User: What surface does this 63-residue minibinder cover on its target, a DsbE family thiol:disulfide interchange protein from Rhizobium?

Target: MAGRRHPAVDLAPLAGLQAPSLNDQRLDGHIAVVNIFASWCVPCRLEHPALMELAKDPRIKLVGINYKDAPEKAAAFLQENGNPLAAIGIDTTGRSSIDWGVYGVPETFVIDRTGRIVLRHVGPIDEKSLTMDILPVLEENIAAE

Starting binder: MTFREILRRPLSREELQELFDEVLEKYAEGSEEQAESFRYLRRYVNSEERLRKYIELMIKELE

Folding the sequences together gives this model.
Amino acid sequence: MAGRRHPAVDLAPLAGLQAPSLNDQRLDGHIAVVNIFASWCVPCRLEHPALMELAKDPRIKLVGINYKDAPEKAAAFLQENGNPLAAIGIDTTGRSSIDWGVYGVPETFVIDRTGRIVLRHVGPIDEKSLTMDILPVLEENIAAE
Amino acid sequence: MTFREILRRPLSREELQELFDEVLEKYAEGSEEQAESFRYLRRYVNSEERLRKYIELMIKELE
Repeated sequence: MAGRRHPAVDLAPLAGLQAPSLNDQRLDGHIAVVNIFASWCVPCRLEHPALMELAKDPRIKLVGINYKDAPEKAAAFLQENGNPLAAIGIDTTGRSSIDWGVYGVPETFVIDRTGRIVLRHVGPIDEKSLTMDILPVLEENIAAE
Repeated sequence: MTFREILRRPLSREELQELFDEVLEKYAEGSEEQAESFRYLRRYVNSEERLRKYIELMIKELE
């Protein structure tokens, strides 16, 4: 997937939150970070502080795909921990996530302004991976036009 | 000896992988979807530090 355009996306919104749904327009033209997560996913809790920190940066668009989850449980998870996601699409069957090559959670993708995937991170983001892997790629792509 | 006591010991990379598999087998009794996700993540783990963290998370859920 790295170096290729992101898969086409048109996903229903997560009910119970006011976040908009996820589609191609949320991604294209932006430096975007796509996080694939589930409320039942214990490692997803480890990365939540990193996602909350990333959400503070107005130069990036942090969005989520809710993977094989019950919508009410996903909404509760985000309400309890804070919602860092500017848009959320539901993937109840996991079928859309297969287009991204995802068969487990969490995974995070960085997408450049032309819609190309420039980073795929498998597993939770922690302080080390945020600083050493994620942020350098974001800064490089923010600086590039 | 409990899984937590074993995890605290100095273990070789191979011993950590064996511990992961043992803990995962027990963990899978409680949640098939989470266990499949951990099995998937194991294939991509590239550090002993992260492998220990995944084992610790599963142990915590078993306790």

Reply: It covers a largely nonpolar patch formed by target Trp40, Val42, Pro43 and Leu46 and the loops around Val105 and Pro124, with charged Lys68 and Asp126 nearby. The binder engages it through helices 3 and 4. All structures and outcomes here are computed predictions, with no binding measured.

User: Would you expect S47D with K53M to help the binder engage the target?

Reply: Yes, they are predicted to help. Binder Met53 keeps lysine's contact with target Leu46 and adds Pro124, plausibly suiting these nonpolar neighbors better. Loop position 47 makes no lasting contact either way, though neither mutation is isolated. This candidate becomes the working design.

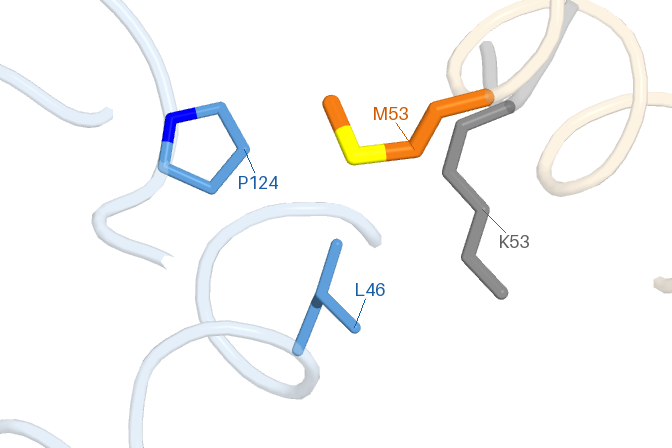
K53M beside target Leu46 and Pro124, with the old side chain gray, the new one orange and target residues blue. The close-ups each come from a single predicted structure, whose polar contacts are dashed; the discussion ignores those that don't recur across predictions.

User: Does the candidate with E33Q and M53D bind less well than the working design?

Reply: Yes, less well in the prediction, so both are dropped. Binder Gln33 still touches target Trp40 but loses the salt bridge to Lys68, while binder Asp53 gives up target Leu46 and Pro124. Either loss could matter.

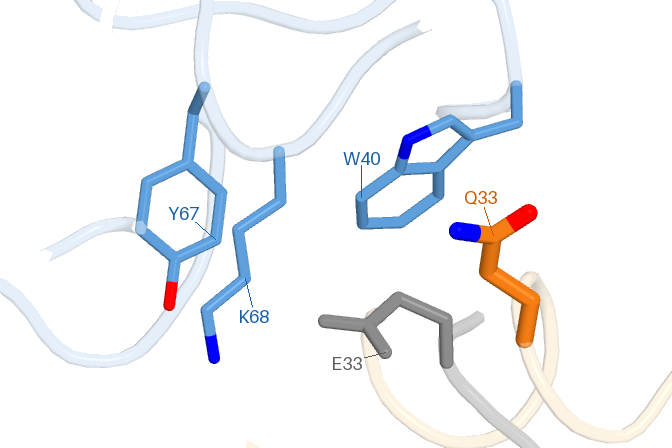
E33Q with target Trp40, Tyr67 and Lys68.

User: Is it correct to say that L57Q outperforms the working design?

Reply: No, it is predicted to underperform badly, so leucine stays. Binder Leu57 rests against target Val42 and Pro43, and glutamine trades Pro43 for Leu46. Binder Ser37 and Tyr40 also lose hydrogen bonds to the target backbone, suggesting that a polar amide on this patch unsettles the wider interface.

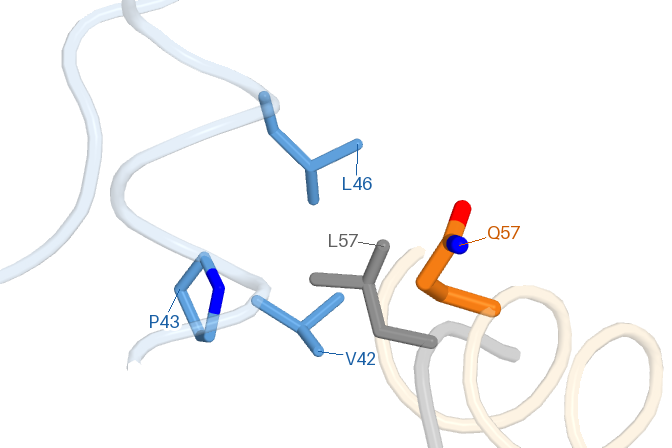
L57Q with target Val42, Pro43 and Leu46.

User: Do S37W, Y40S and E61I together tend to improve or spoil binding?

Reply: They severely spoil predicted binding and are discarded. Binder Ser37 had hydrogen-bonded to target Val105, binder Tyr40 to target Gly101, Glu107 and Arg120, and binder Glu61 had touched target Val42. This candidate cannot be placed reliably, so crowding by tryptophan and loss of the tyrosine's bonds are only possible causes.

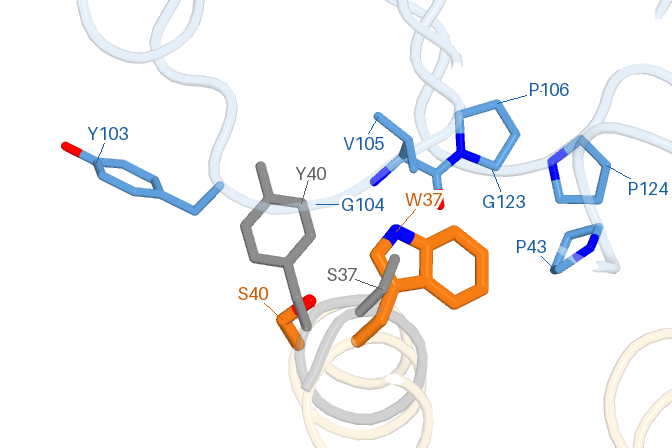
S37W and Y40S with target Tyr103, Gly104, Val105 and Pro106.

User: Good or bad for binding: Y44W, Y54H and E61M?

Reply: Very bad, by prediction, and none is kept. The original binder residues lie against target Val122, Pro124 and Val42, respectively. With all three replaced, no dependable bound arrangement emerges, and the blame cannot be divided.

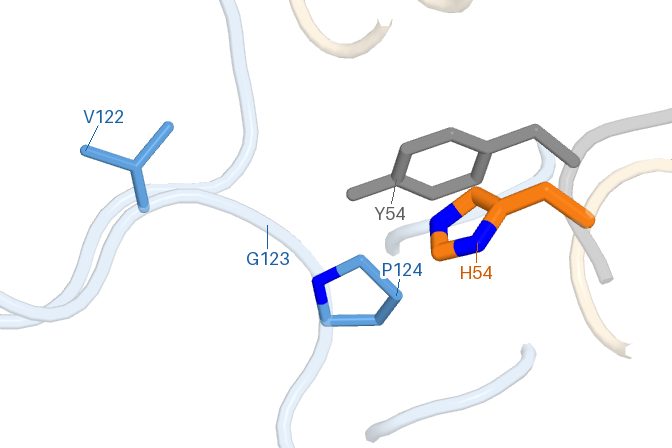
Y54H with target Val122, Gly123 and Pro124.

User: Would a candidate with Q34S, Y44G and M53K bind better or worse?

Reply: Far worse in the model, so the working design stands. Binder Ser34 only grazes target Trp40, and binder Lys53 exchanges target Pro124 for a salt bridge to Asp126. Binder Gly44 loses target Val122 and may also weaken its own helix, making it a reasonable suspect.

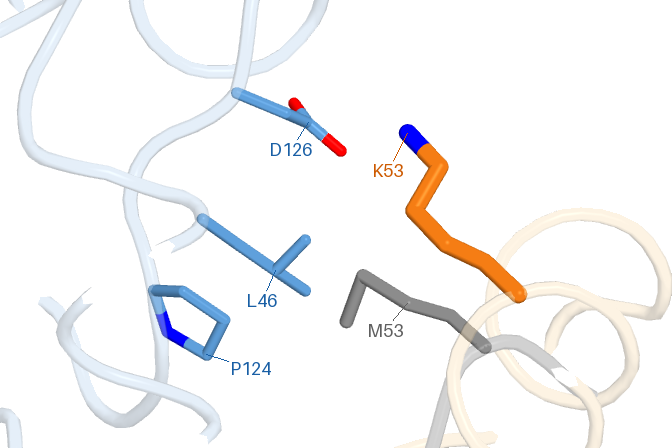
M53K with target Leu46, Pro124 and Asp126.

User: Would you expect L41V with L57I to help engagement?

Reply: No, they are expected to hinder it greatly, and both leucines stay. Binder Leu41 had contacted target Val105, and binder Leu57 target Val42 and Pro43, but the new placement is uncertain. Both replacements branch close to the backbone, which may suit these helical sites poorly.

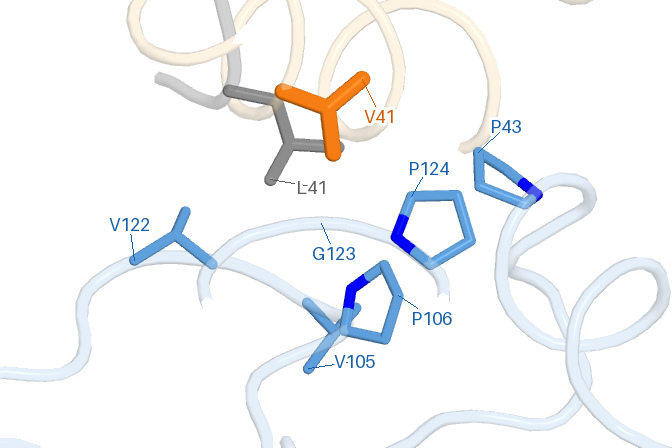
L41V with target Pro43, Val105, Pro106 and Val122.

User: Does the candidate with E33K and L41A bind less well?

Reply: Yes, its predicted binding is far poorer, so it is set aside. There is no trustworthy complex to inspect. Binder Lys33 cannot reproduce glutamate's salt bridge to target Lys68, and binder Ala41 may be too short to reach target Val105.

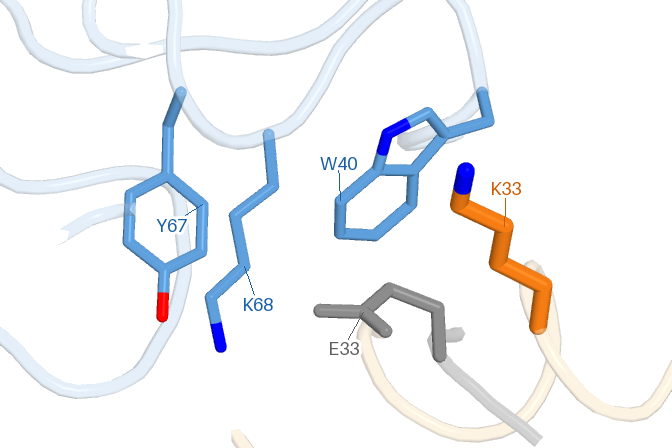
E33K with target Trp40, Tyr67 and Lys68.

User: Is it correct that Q34S, E49D and R50E together outperform the working design?

Reply: Yes, they are predicted to outperform it, and all three carry forward. Binder Ser34 keeps contact with target Trp40. Binder positions 49 and 50 lose their salt bridges to target Lys128 and Asp126, plus a hydrogen bond to Pro124. These contacts do not explain the gain.

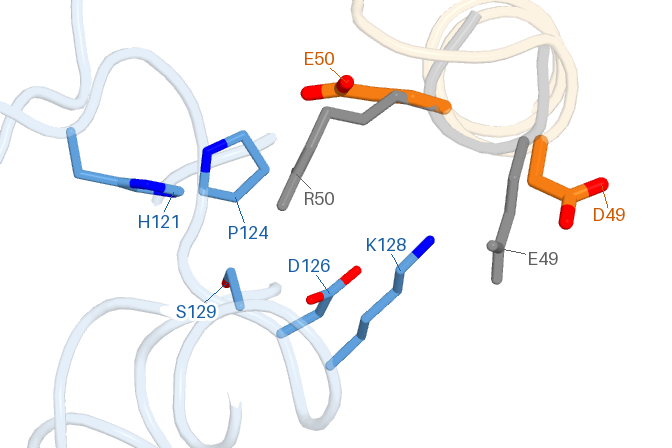
R50E and E49D with target Pro124, Asp126 and Lys128.

User: Does L41I with L57I tend to improve or spoil binding?

Reply: It sharply spoils modelled binding, so neither is adopted. The binder's leucines had covered target Val105, Val42 and Pro43, whereas this candidate finds no convincing position. Isoleucine matches leucine in size, so shape probably matters at one or both sites.

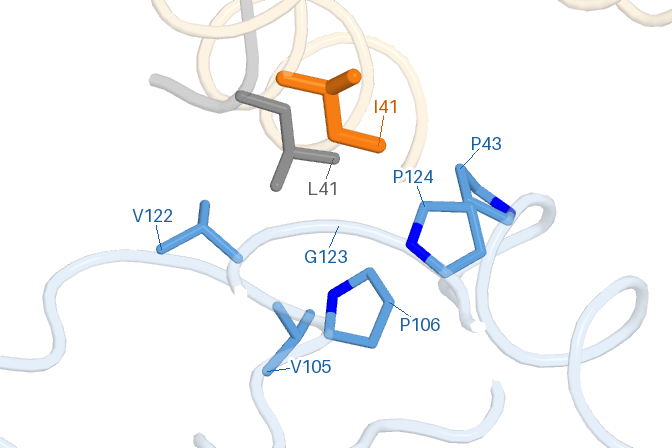
L41I with target Pro43, Val105, Pro106 and Val122.

User: Good or bad for binding: F38I?

Reply: Good, according to the prediction, and it joins the working design. Binder Ile38 only brushes target Pro43, where phenylalanine had packed, and the binder loses polar links to target Lys68 and Glu107. The benefit belongs to this mutation, but the contacts leave its cause unclear.

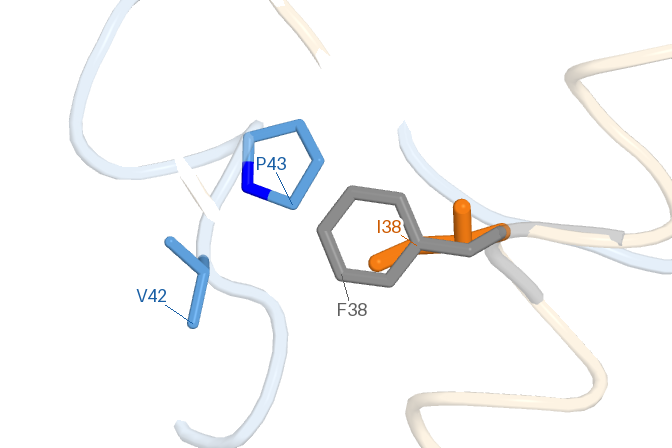
F38I with target Val42 and Pro43.

User: Would R9Q with Y44V bind better or worse than the working design?

Reply: Much worse, as computed, so both are left behind. Binder position 9 has no steady contact either way. Binder Val44 still meets target Val122, but binder Tyr40 loses its bonds to target Gly101 and Arg120, and binder Leu41 loses target Val105. The larger tyrosine may help seat helix 3.

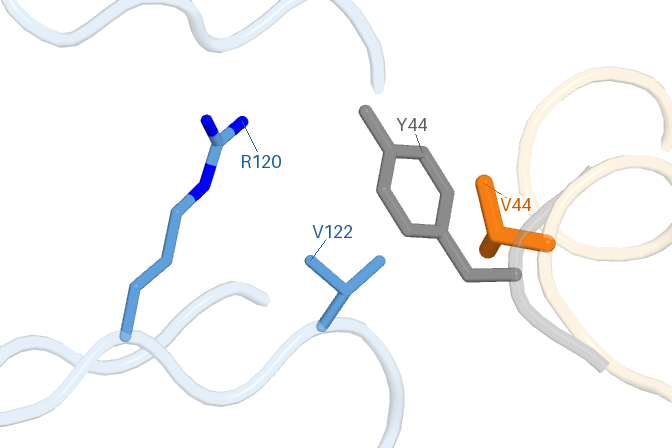
Y44V with target Arg120 and Val122.

User: Would you expect Y27F with E50R to help engagement?

Reply: Yes, they are predicted to help, and both are kept. Binder Phe27, in helix 2, settles against target Val42, which tyrosine only skimmed. Where glutamate made no lasting contact, the restored binder Arg50 pairs with target Asp126 and hydrogen-bonds to His121 and the backbone of Val122 and Pro124. Either mutation, or both, could supply the gain.

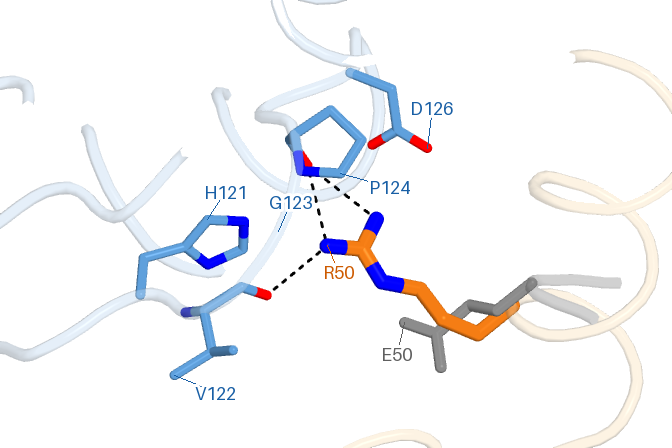
E50R with target His121, Val122, Pro124 and Asp126.

User: Does the candidate with Y44L and R50I bind less well?

Reply: Yes, less well in the model, so the working design is unchanged. Binder Leu44 retains contact with target Val122, but binder Ile50 cannot make arginine's salt bridge or hydrogen bonds. That loss may contribute, as may removing the ring at binder position 44.

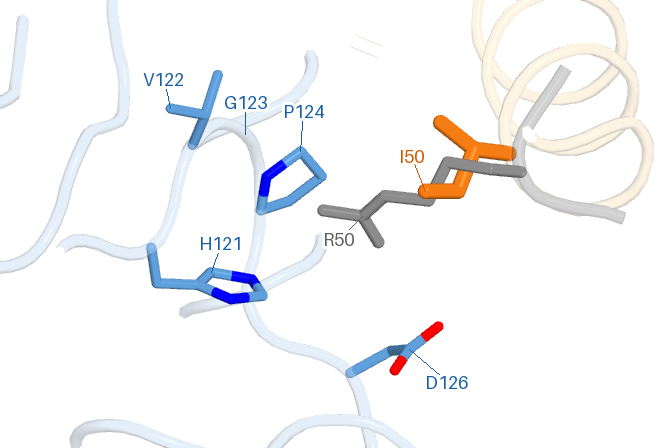
R50I with target His121, Val122, Pro124 and Asp126.

User: Is it correct to say that E33R outperforms the working design?

Reply: No, predicted performance is on par, and glutamate stays. Binder Arg33 keeps target Trp40 and adds a hydrogen bond to the backbone of Lys68. Glutamate's salt bridge was already gone, which may explain why reversing the charge matters little.

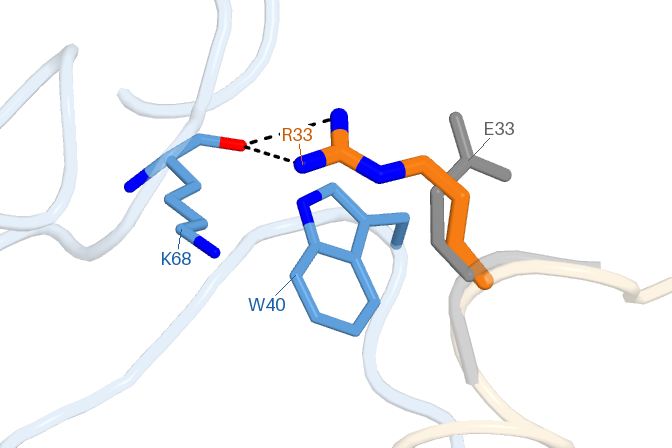
E33R with target Trp40 and Lys68.

User: Does E33R with L41M tend to improve or spoil binding?

Reply: It greatly spoils predicted binding and is not kept. Since E33R alone is neutral, L41M is the likely cause. Binder Met41 keeps target Val105 and trades Gly123 for Gly104, Pro106 and Val122, while binder Arg50 loses its bond to target His121. Touching more residues need not mean fitting better.

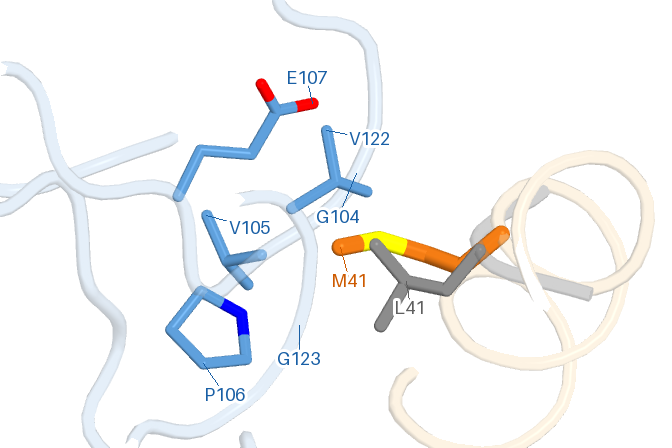
L41M with target Gly104, Val105, Pro106, Val122 and Gly123.

User: Which design comes out best overall?

Reply: The one carrying Y27F, Q34S, F38I, S47D, E49D and K53M. It is predicted to bind far better than the start, with a confidently modelled interface.

Final binder: MTFREILRRPLSREELQELFDEVLEKFAEGSEESAESIRYLRRYVNDEDRLRMYIELMIKELE

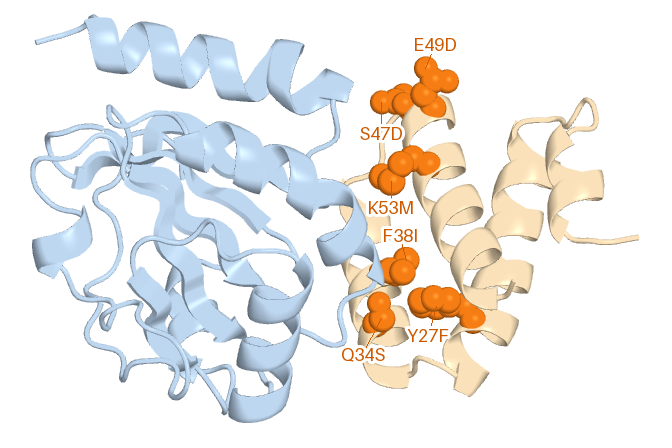
The final complex, with the target pale blue, the binder pale orange and side chains that differ from the start as orange spheres.

User: What does this target want from a binder?

Reply: The predictions favor a closely fitted nonpolar center, with binder Leu41 on target Val105 and Gly123, and binder Leu57 on target Val42, Pro43 and Leu46. Beside target Pro43, they prefer isoleucine to phenylalanine at binder position 38.

Around that center, they favor binder Phe27 on target Val42, binder Tyr44 on target Val122, and binder Met53 and Tyr54 on target Pro124. Binder Ser37 and Tyr40 supply hydrogen bonds to the target's loop backbone, and binder Arg50 reaches target Asp126, although one candidate improved while losing it. These positions changed only alongside others, so their individual worth is less certain. Binder position 33 accepts glutamate or arginine against target Trp40.

The predictions disfavor glutamine at binder position 57, and every candidate that replaces binder Leu41 or Tyr44 fares worse, even when the replacement is hydrophobic.